# Antibody Mutations at the ThiS Interface

Our target is the bacterial thiamine biosynthesis protein ThiS: MKLIINGENKEFTDNLTLNDIIKNLQVENKVMAAAVNMNIVKKQDWNSFIPKENDSIELLNFVGGG

The starting antibody Fv, heavy and light: VH: QVQLVQSGAEVKKPGASVKVSCKASGYTFTDYDINWVRQAPGQGLEWMGLIDPEDGETNYAQKLQGRVTMTTDTSTSTAYMELRSLRSDDTAVYYCARLDEETGRAYWGQGTLVTVSS VL: DIQMTQSPSSLSASVGDRVTITCKASQNIYIMIGWYQQKPGKAPKRLIYSADKLASGVPSRFSGSGSGTEFTLTISNLQPEDFATYYCQQLKSYPSTFGQGTKLEIK

Structure prediction before any mutation:
Amino acid sequence: MKLIINGENKEFTDNLTLNDIIKNLQVENKVMAAAVNMNIVKKQDWNSFIPKENDSIELLNFVGGG
Amino acid sequence: QVQLVQSGAEVKKPGASVKVSCKASGYTFTDYDINWVRQAPGQGLEWMGLIDPEDGETNYAQKLQGRVTMTTDTSTSTAYMELRSLRSDDTAVYYCARLDEETGRAYWGQGTLVTVSS
Amino acid sequence: DIQMTQSPSSLSASVGDRVTITCKASQNIYIMIGWYQQKPGKAPKRLIYSADKLASGVPSRFSGSGSGTEFTLTISNLQPEDFATYYCQQLKSYPSTFGQGTKLEIK
Repeated sequence: MKLIINGENKEFTDNLTLNDIIKNLQVENKVMAAAVNMNIVKKQDWNSFIPKENDSIELLNFVGGG
Repeated sequence: QVQLVQSGAEVKKPGASVKVSCKASGYTFTDYDINWVRQAPGQGLEWMGLIDPEDGETNYAQKLQGRVTMTTDTSTSTAYMELRSLRSDDTAVYYCARLDEETGRAYWGQGTLVTVSS
Repeated sequence: DIQMTQSPSSLSASVGDRVTITCKASQNIYIMIGWYQQKPGKAPKRLIYSADKLASGVPSRFSGSGSGTEFTLTISNLQPEDFATYYCQQLKSYPSTFGQGTKLEIK
């Protein structure tokens, strides 16, 4: 499955949840919000949301936090 | 409790430099960025930049690039902002701030008035 | 740079009113916005984070909404202590710009 993550093409196995993708990228402590195709996916839904081929994902960390 | 305590007010002449300190307590200093924000009299808030105390990485507002330096001393949990080549329009209250995106709270220093006049 | 444009610049309202302050971002900032209250001679206080989340200790009469480029701060049941200037701040990218402020005057 090909995804666009923060503007970069990346490949994953099919049927990963958004949470699985975040953990796979080793950024789970840095990501404060996520959007798929410009729509926010609430953190409570990360374990059940499954992206589709060529979805555009923004993994967001607020500037100035830490 | 989280506290940021800044150094006292300063009066400077054009061309001089100023260095404002911000001593942090009540949290692990290296876990959060320190933001610097200024406010000229009667004006809005202007973000100046920030520093990550863990590695010293900084990001500055472009209009201040070349005149500002932000540093930390982790042994004293203190952040510093130095502004060089001061001009009269640098007259402002300077704040340090720490954002907490988990609770939504922002912690601000009390502010430091810097007056630049001939 | 991402510009944050607040409207109105100022407004007057009565105790008990519902008021709305708007910020427009020049680019998509998703939900990466905070709202601040500042009283004269004081440091700002954060009211809202992540567009619609209430900061700890802030009264529930404050609320935020919006995503993308258009955002609102709403104050319901306006109280005398709500007299202040309000700012939005985008937290999407550097520089982390503020709106120009909205002065709320209460009789």

The site on ThiS combined a mostly hydrophobic patch (strand residues M32, A33, A35, E58 and L60, plus loop residues M38 and I40) with the C-terminal tail, N61 through G66. At the start, the light chain covered the patch and the beginning of the tail, while the heavy chain met the tail from F62 onward.

All the structures and effects we'll discuss came from a model and remain unverified predictions. Numbering is sequential along each chain, and each design was compared with the best one so far, the baseline.

## Around target F62 and the hydrophobic patch

Let's begin in CDR-H3 with heavy E101I, which was expected to reduce affinity. The glutamate had rested against target F62. Isoleucine might seem a natural partner for that ring, but the model could not place the mutant reliably, so the contacts offered no explanation.

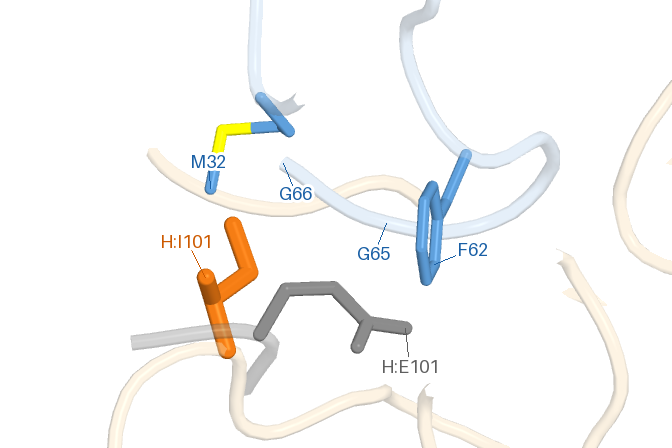
Heavy E101I with target M32, F62, G65 and G66, the old side chain in gray, the new one in orange and the target in blue. Each close-up shows one of several predicted models, with close polar atoms joined by dashes; only those that persist from model to model count as bonds in the text.

With light I31K, in CDR-L1, predicted affinity decreased. The isoleucine had touched target I40, and the lysine design had no dependable pose. A charge was probably a poor match for this nonpolar neighborhood.

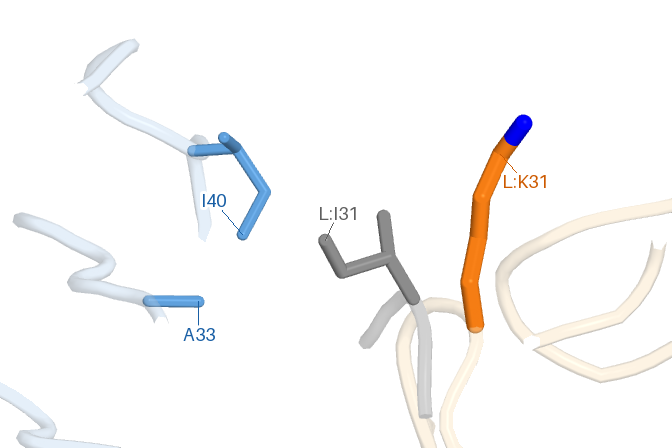
Light I31K beside target A33 and I40.

Light N28W, in the same loop, was predicted to boost binding. Asparagine had reached only target M38, whereas tryptophan spread over A35, M38, E58 and L60. Its neighbors adjusted: light Y30 traded target A35 and M38 for A33, light I31 left target I40, and light K92 formed a salt bridge with target E58. The broader nonpolar cover and the new charge pair may both have helped. This became the baseline.

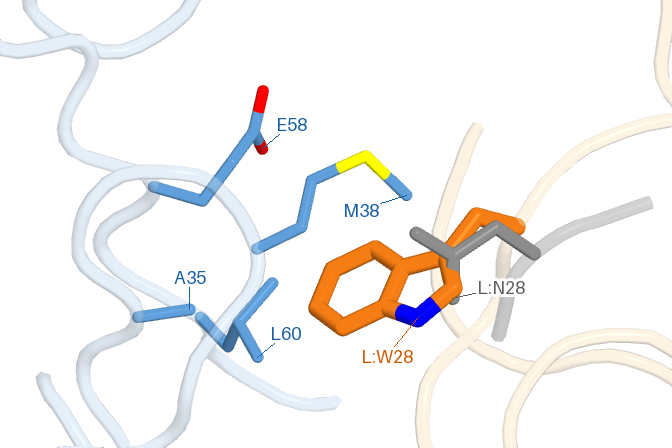
Light N28W with target A35, M38, E58 and L60.

## CDR-L3 and its neighbors

What about an aromatic ring in CDR-L3? Light K92Y was computed to be strongly unfavorable. Besides pairing with target E58, the lysine had lain against target L60, and with tyrosine no clear binding mode emerged. A ring could supply nonpolar surface but no positive charge, which suggests that the salt bridge mattered.

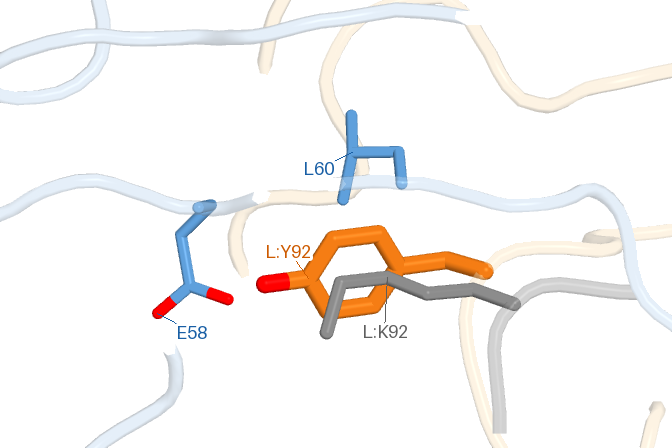
Light K92Y near target E58 and L60.

Light Y94H left predicted affinity about where it was. Histidine sat against target V63 just as tyrosine had, so the smaller ring apparently sufficed. We stayed with tyrosine.

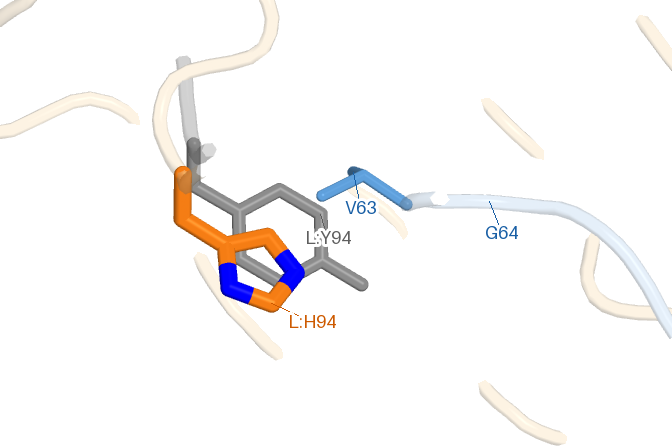
Light Y94H alongside target V63 and G64.

Back in CDR-L1, the predicted effect of light Y30L was negative. Tyrosine had covered target A33, I40 and L60, while the leucine design could not be positioned with confidence. Leucine is hydrophobic too, but it is shorter and has neither ring nor hydroxyl, so greasiness alone seemed insufficient here.

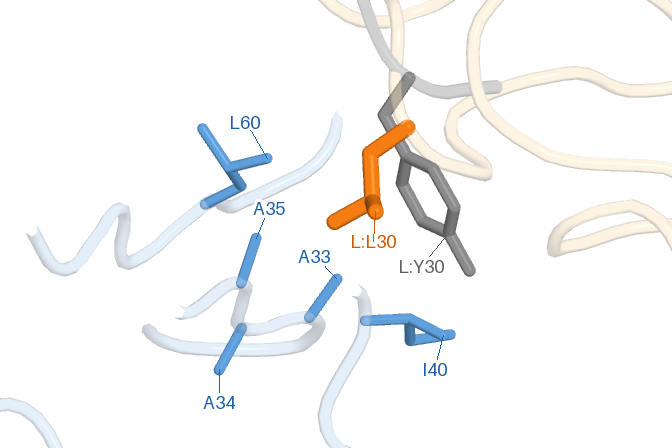
Light Y30L with target A33, A34, A35, I40 and L60.

Heavy L50I together with light Y30F/Y94M was expected to reduce affinity sharply. In the baseline, heavy L50 of CDR-H2 had grazed target G64, light Y30 had lain across the patch, and light Y94 had met target V63. The mutant gave no trustworthy pose. Losing the light Y30 hydroxyl was one possible cause and branching at heavy 50 another, but this design could not separate them.

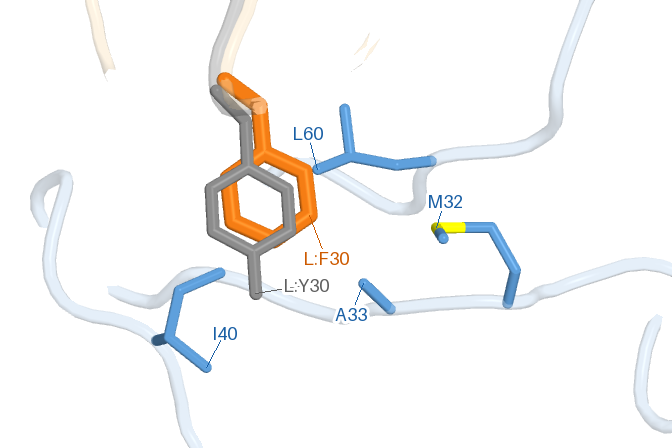
Light Y30F, with the variant laid onto the earlier design's pose, among target M32, A33, I40 and L60.

Light Y94M by itself was computed to be roughly neutral. Methionine preserved the contact with target V63, although light W28 slipped off target E58. So position 94 did not appear to need a ring, and suspicion for the previous result shifted toward the other two mutations or the combination. The baseline stayed the same.

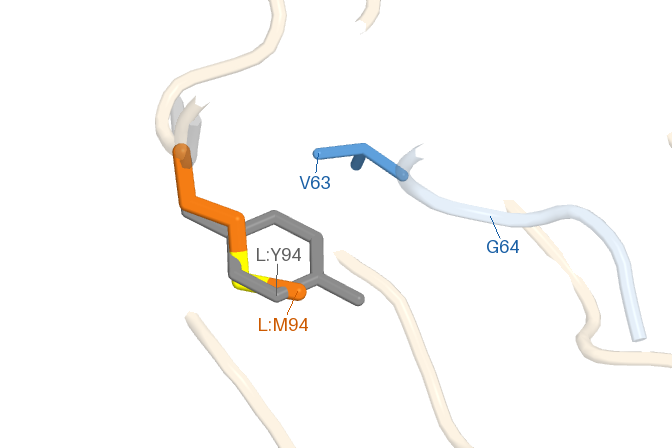
Light Y94M next to target V63 and G64.

## CDR-L1 across the strands

Predicted affinity increased with light I31F. In this baseline the isoleucine had no steady partner, whereas phenylalanine reached target A33, I40 and F62. The ring plausibly filled a nonpolar space between patch and tail, which would also fit the lysine result.

The rest of the interface shifted as well. Heavy Y32, L50 and E102 picked up target G66, V63 and M32, respectively, while light W28 gave up target A35, E58 and L60. Light F31 joined W28 in the baseline.

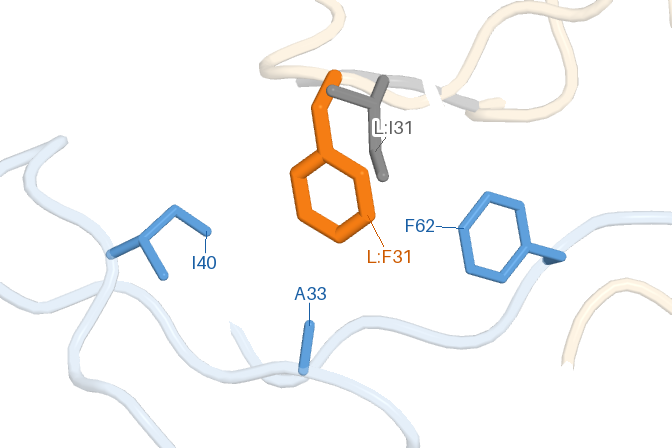
Light I31F with target A33, I40 and F62.

Heavy E101D combined with light F31I/I33V was predicted to diminish binding. The aspartate exchanged glutamate's contact with target F62 for a hydrogen bond to the target G66 backbone. Light I31 merely brushed target F62, and light 33 had no steady contact either way. Among other shifts, heavy D33 gained a backbone hydrogen bond with target G65, while heavy L50 and E102 lost their partners. Removing the light F31 ring was a likely contributor, though the mutations were not separated here.

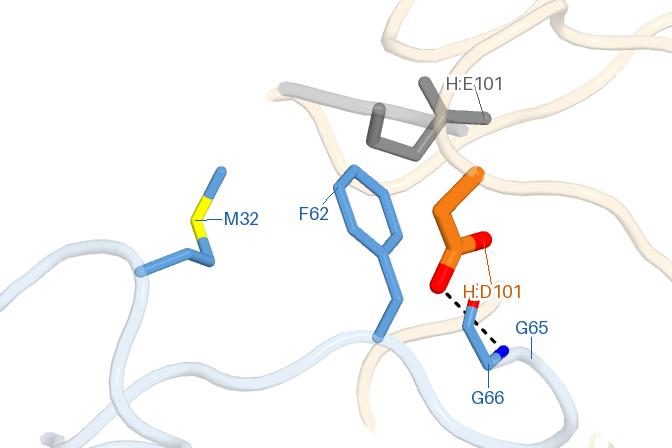
Heavy E101D near target M32, F62, G65 and G66.

For light Y30V, the predicted effect was strongly negative. By now the tyrosine spanned target A35, M38, I40, E58 and L60 and hydrogen-bonded to E58. With valine, the model found no convincing pose. A short, branched side chain presumably could neither cover that surface nor replace the polar bond, much as with leucine.

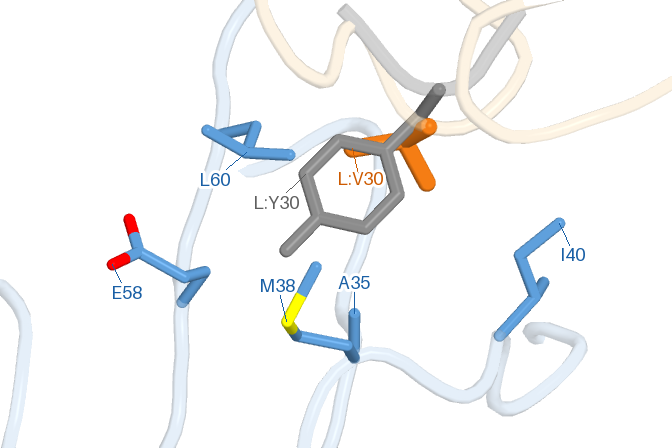
Light Y30V with target A35, M38, I40, E58 and L60.

## Along the C-terminal tail

Light S93R, in CDR-L3, made little difference to predicted affinity. Serine and arginine both only skimmed target V63, so the added charge seemed to find no partner. Heavy L50 and light S96 lost target V63, and light K92 lost target L60, with no evident net cost. We kept the serine.

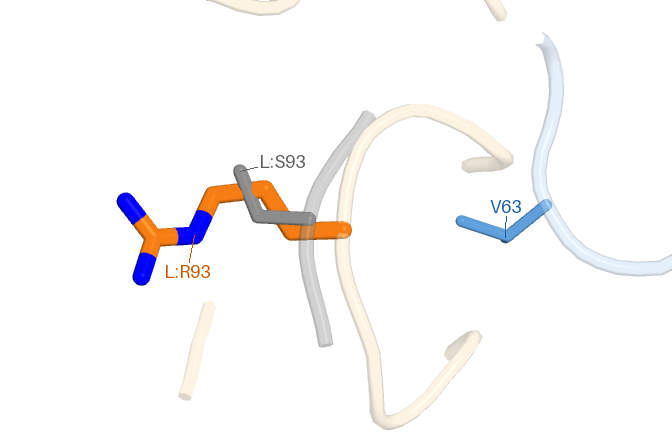
Light S93R beside target V63.

Heavy Y32F with light S93A/S96N was computed to be highly unfavorable. Heavy Y32, in CDR-H1, had leaned on target G66, while light S96 had touched target V63 and light S93 had just grazed it. No reliable pose remained. Asparagine may have crowded the valine, or the lost hydroxyls may have mattered, but we could not single out a mutation.

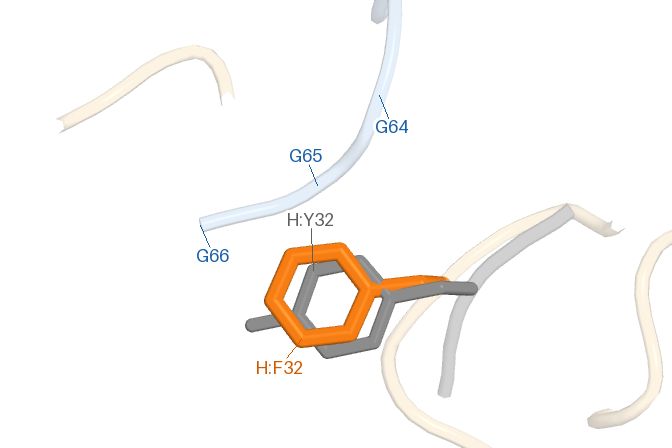
Heavy Y32F with target G64, G65 and G66.

Now remove a side chain altogether: light L91G was expected to leave affinity largely unchanged. The contact with target F62 disappeared, but the backbone hydrogen bond with target V63 survived. Heavy L99 settled against target G64, while heavy Y32 and E102 lost target G66 and M32. The main chain therefore seemed to be what counted at light 91. Leucine remained in the baseline.

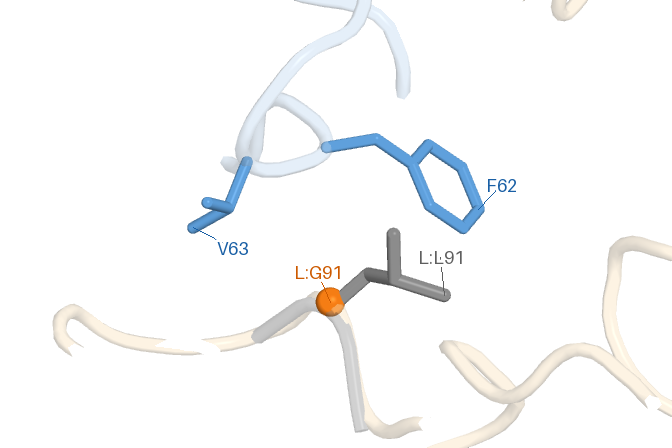
Light L91G with target F62 and V63.

Heavy L99Y/E101I/T103L, all in CDR-H3, was expected to enhance affinity. Heavy L99 had made only glancing contact with target G64, G65 and G66, whereas tyrosine lay against all three. Glycines leave their backbone exposed, which can suit a flat ring. Heavy I101 kept glutamate's contact with target F62, added M32, G65 and G66, and formed a backbone hydrogen bond with G65. Heavy 103 had no steady contact before or after.

Target G66 also gained a contact with light L91 and a backbone hydrogen bond from framework residue light R46, while heavy Y32, L50 and E102 lost their contacts. Remember that heavy E101I alone had lowered predicted affinity in the starting antibody. Its effect probably depended on the surrounding residues, so the credit belonged to the set, which became the baseline.

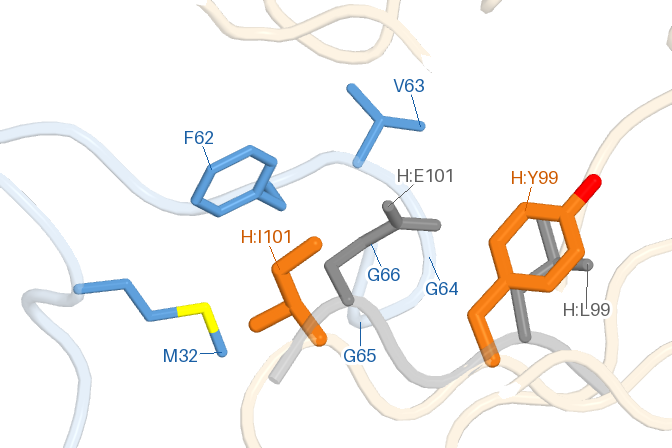
Heavy E101I and L99Y with target M32, F62, V63, G64, G65 and G66.

Heavy N35H, in CDR-H1, was predicted to diminish binding substantially. Asparagine had hydrogen-bonded to the backbone of target G64. Histidine pressed against target V63 and G64 without that bond, while heavy Y99 lost target G64 and G66 and heavy I101 lost target M32. The bulkier ring likely removed an anchor and disturbed the seating of the tail.

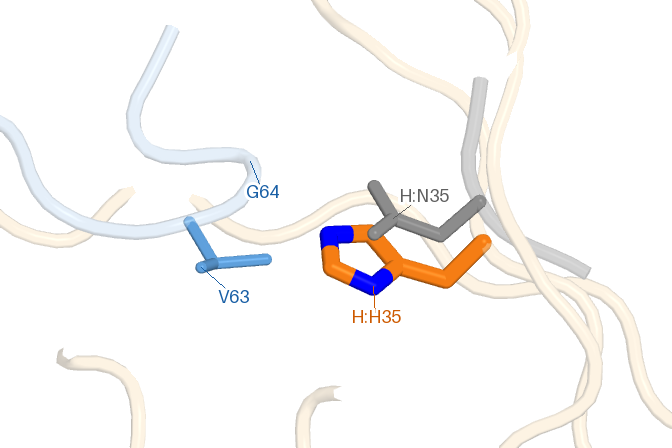
Heavy N35H beside target V63 and G64.

## The interface as a whole

The best design carried light N28W/I31F and heavy L99Y/E101I/T103L. Its predicted affinity was far above that of the starting antibody, with moderate confidence in the modelled interface.

Its sequence: VH: QVQLVQSGAEVKKPGASVKVSCKASGYTFTDYDINWVRQAPGQGLEWMGLIDPEDGETNYAQKLQGRVTMTTDTSTSTAYMELRSLRSDDTAVYYCARYDIELGRAYWGQGTLVTVSS VL: DIQMTQSPSSLSASVGDRVTITCKASQWIYFMIGWYQQKPGKAPKRLIYSADKLASGVPSRFSGSGSGTEFTLTISNLQPEDFATYYCQQLKSYPSTFGQGTKLEIK

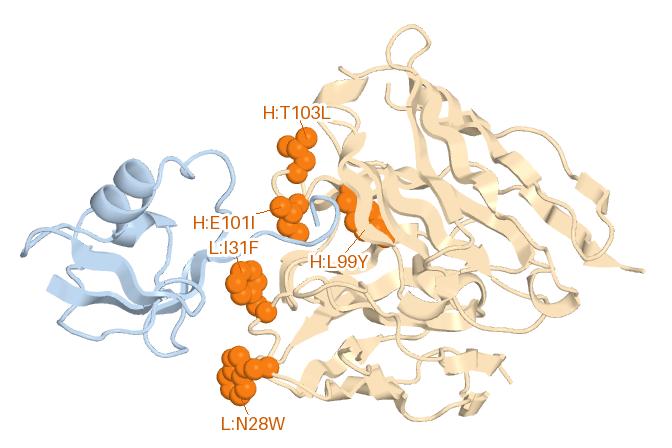
The final complex, with the target in pale blue, the binder in pale orange and the side chains that differ from the start as orange spheres.

So what did ThiS want? Over the hydrophobic patch, the predictions favored aromatic residues in CDR-L1: light W28 against target M38, light Y30 across the patch with a hydrogen bond to target E58, and light F31 between target A33, I40 and F62. They also favored a positive charge, light K92, opposite target E58.

Along the tail, the predictions favored bonds to the target backbone, from heavy N35 to G64, light 91 to V63, heavy 101 to G65 and light R46 to G66. The preferred CDR-H3 laid tyrosine over the glycines and isoleucine near target M32 and F62, supported only as a set with heavy L103. Light 91, 93 and 94 tolerated the single mutations tried.

The things to avoid, by these predictions, were smaller aliphatic residues at light 30, lysine at light 31, trading the charge at light 92 for a ring, and replacing the hydrogen-bonding asparagine at heavy 35 with a bulkier histidine.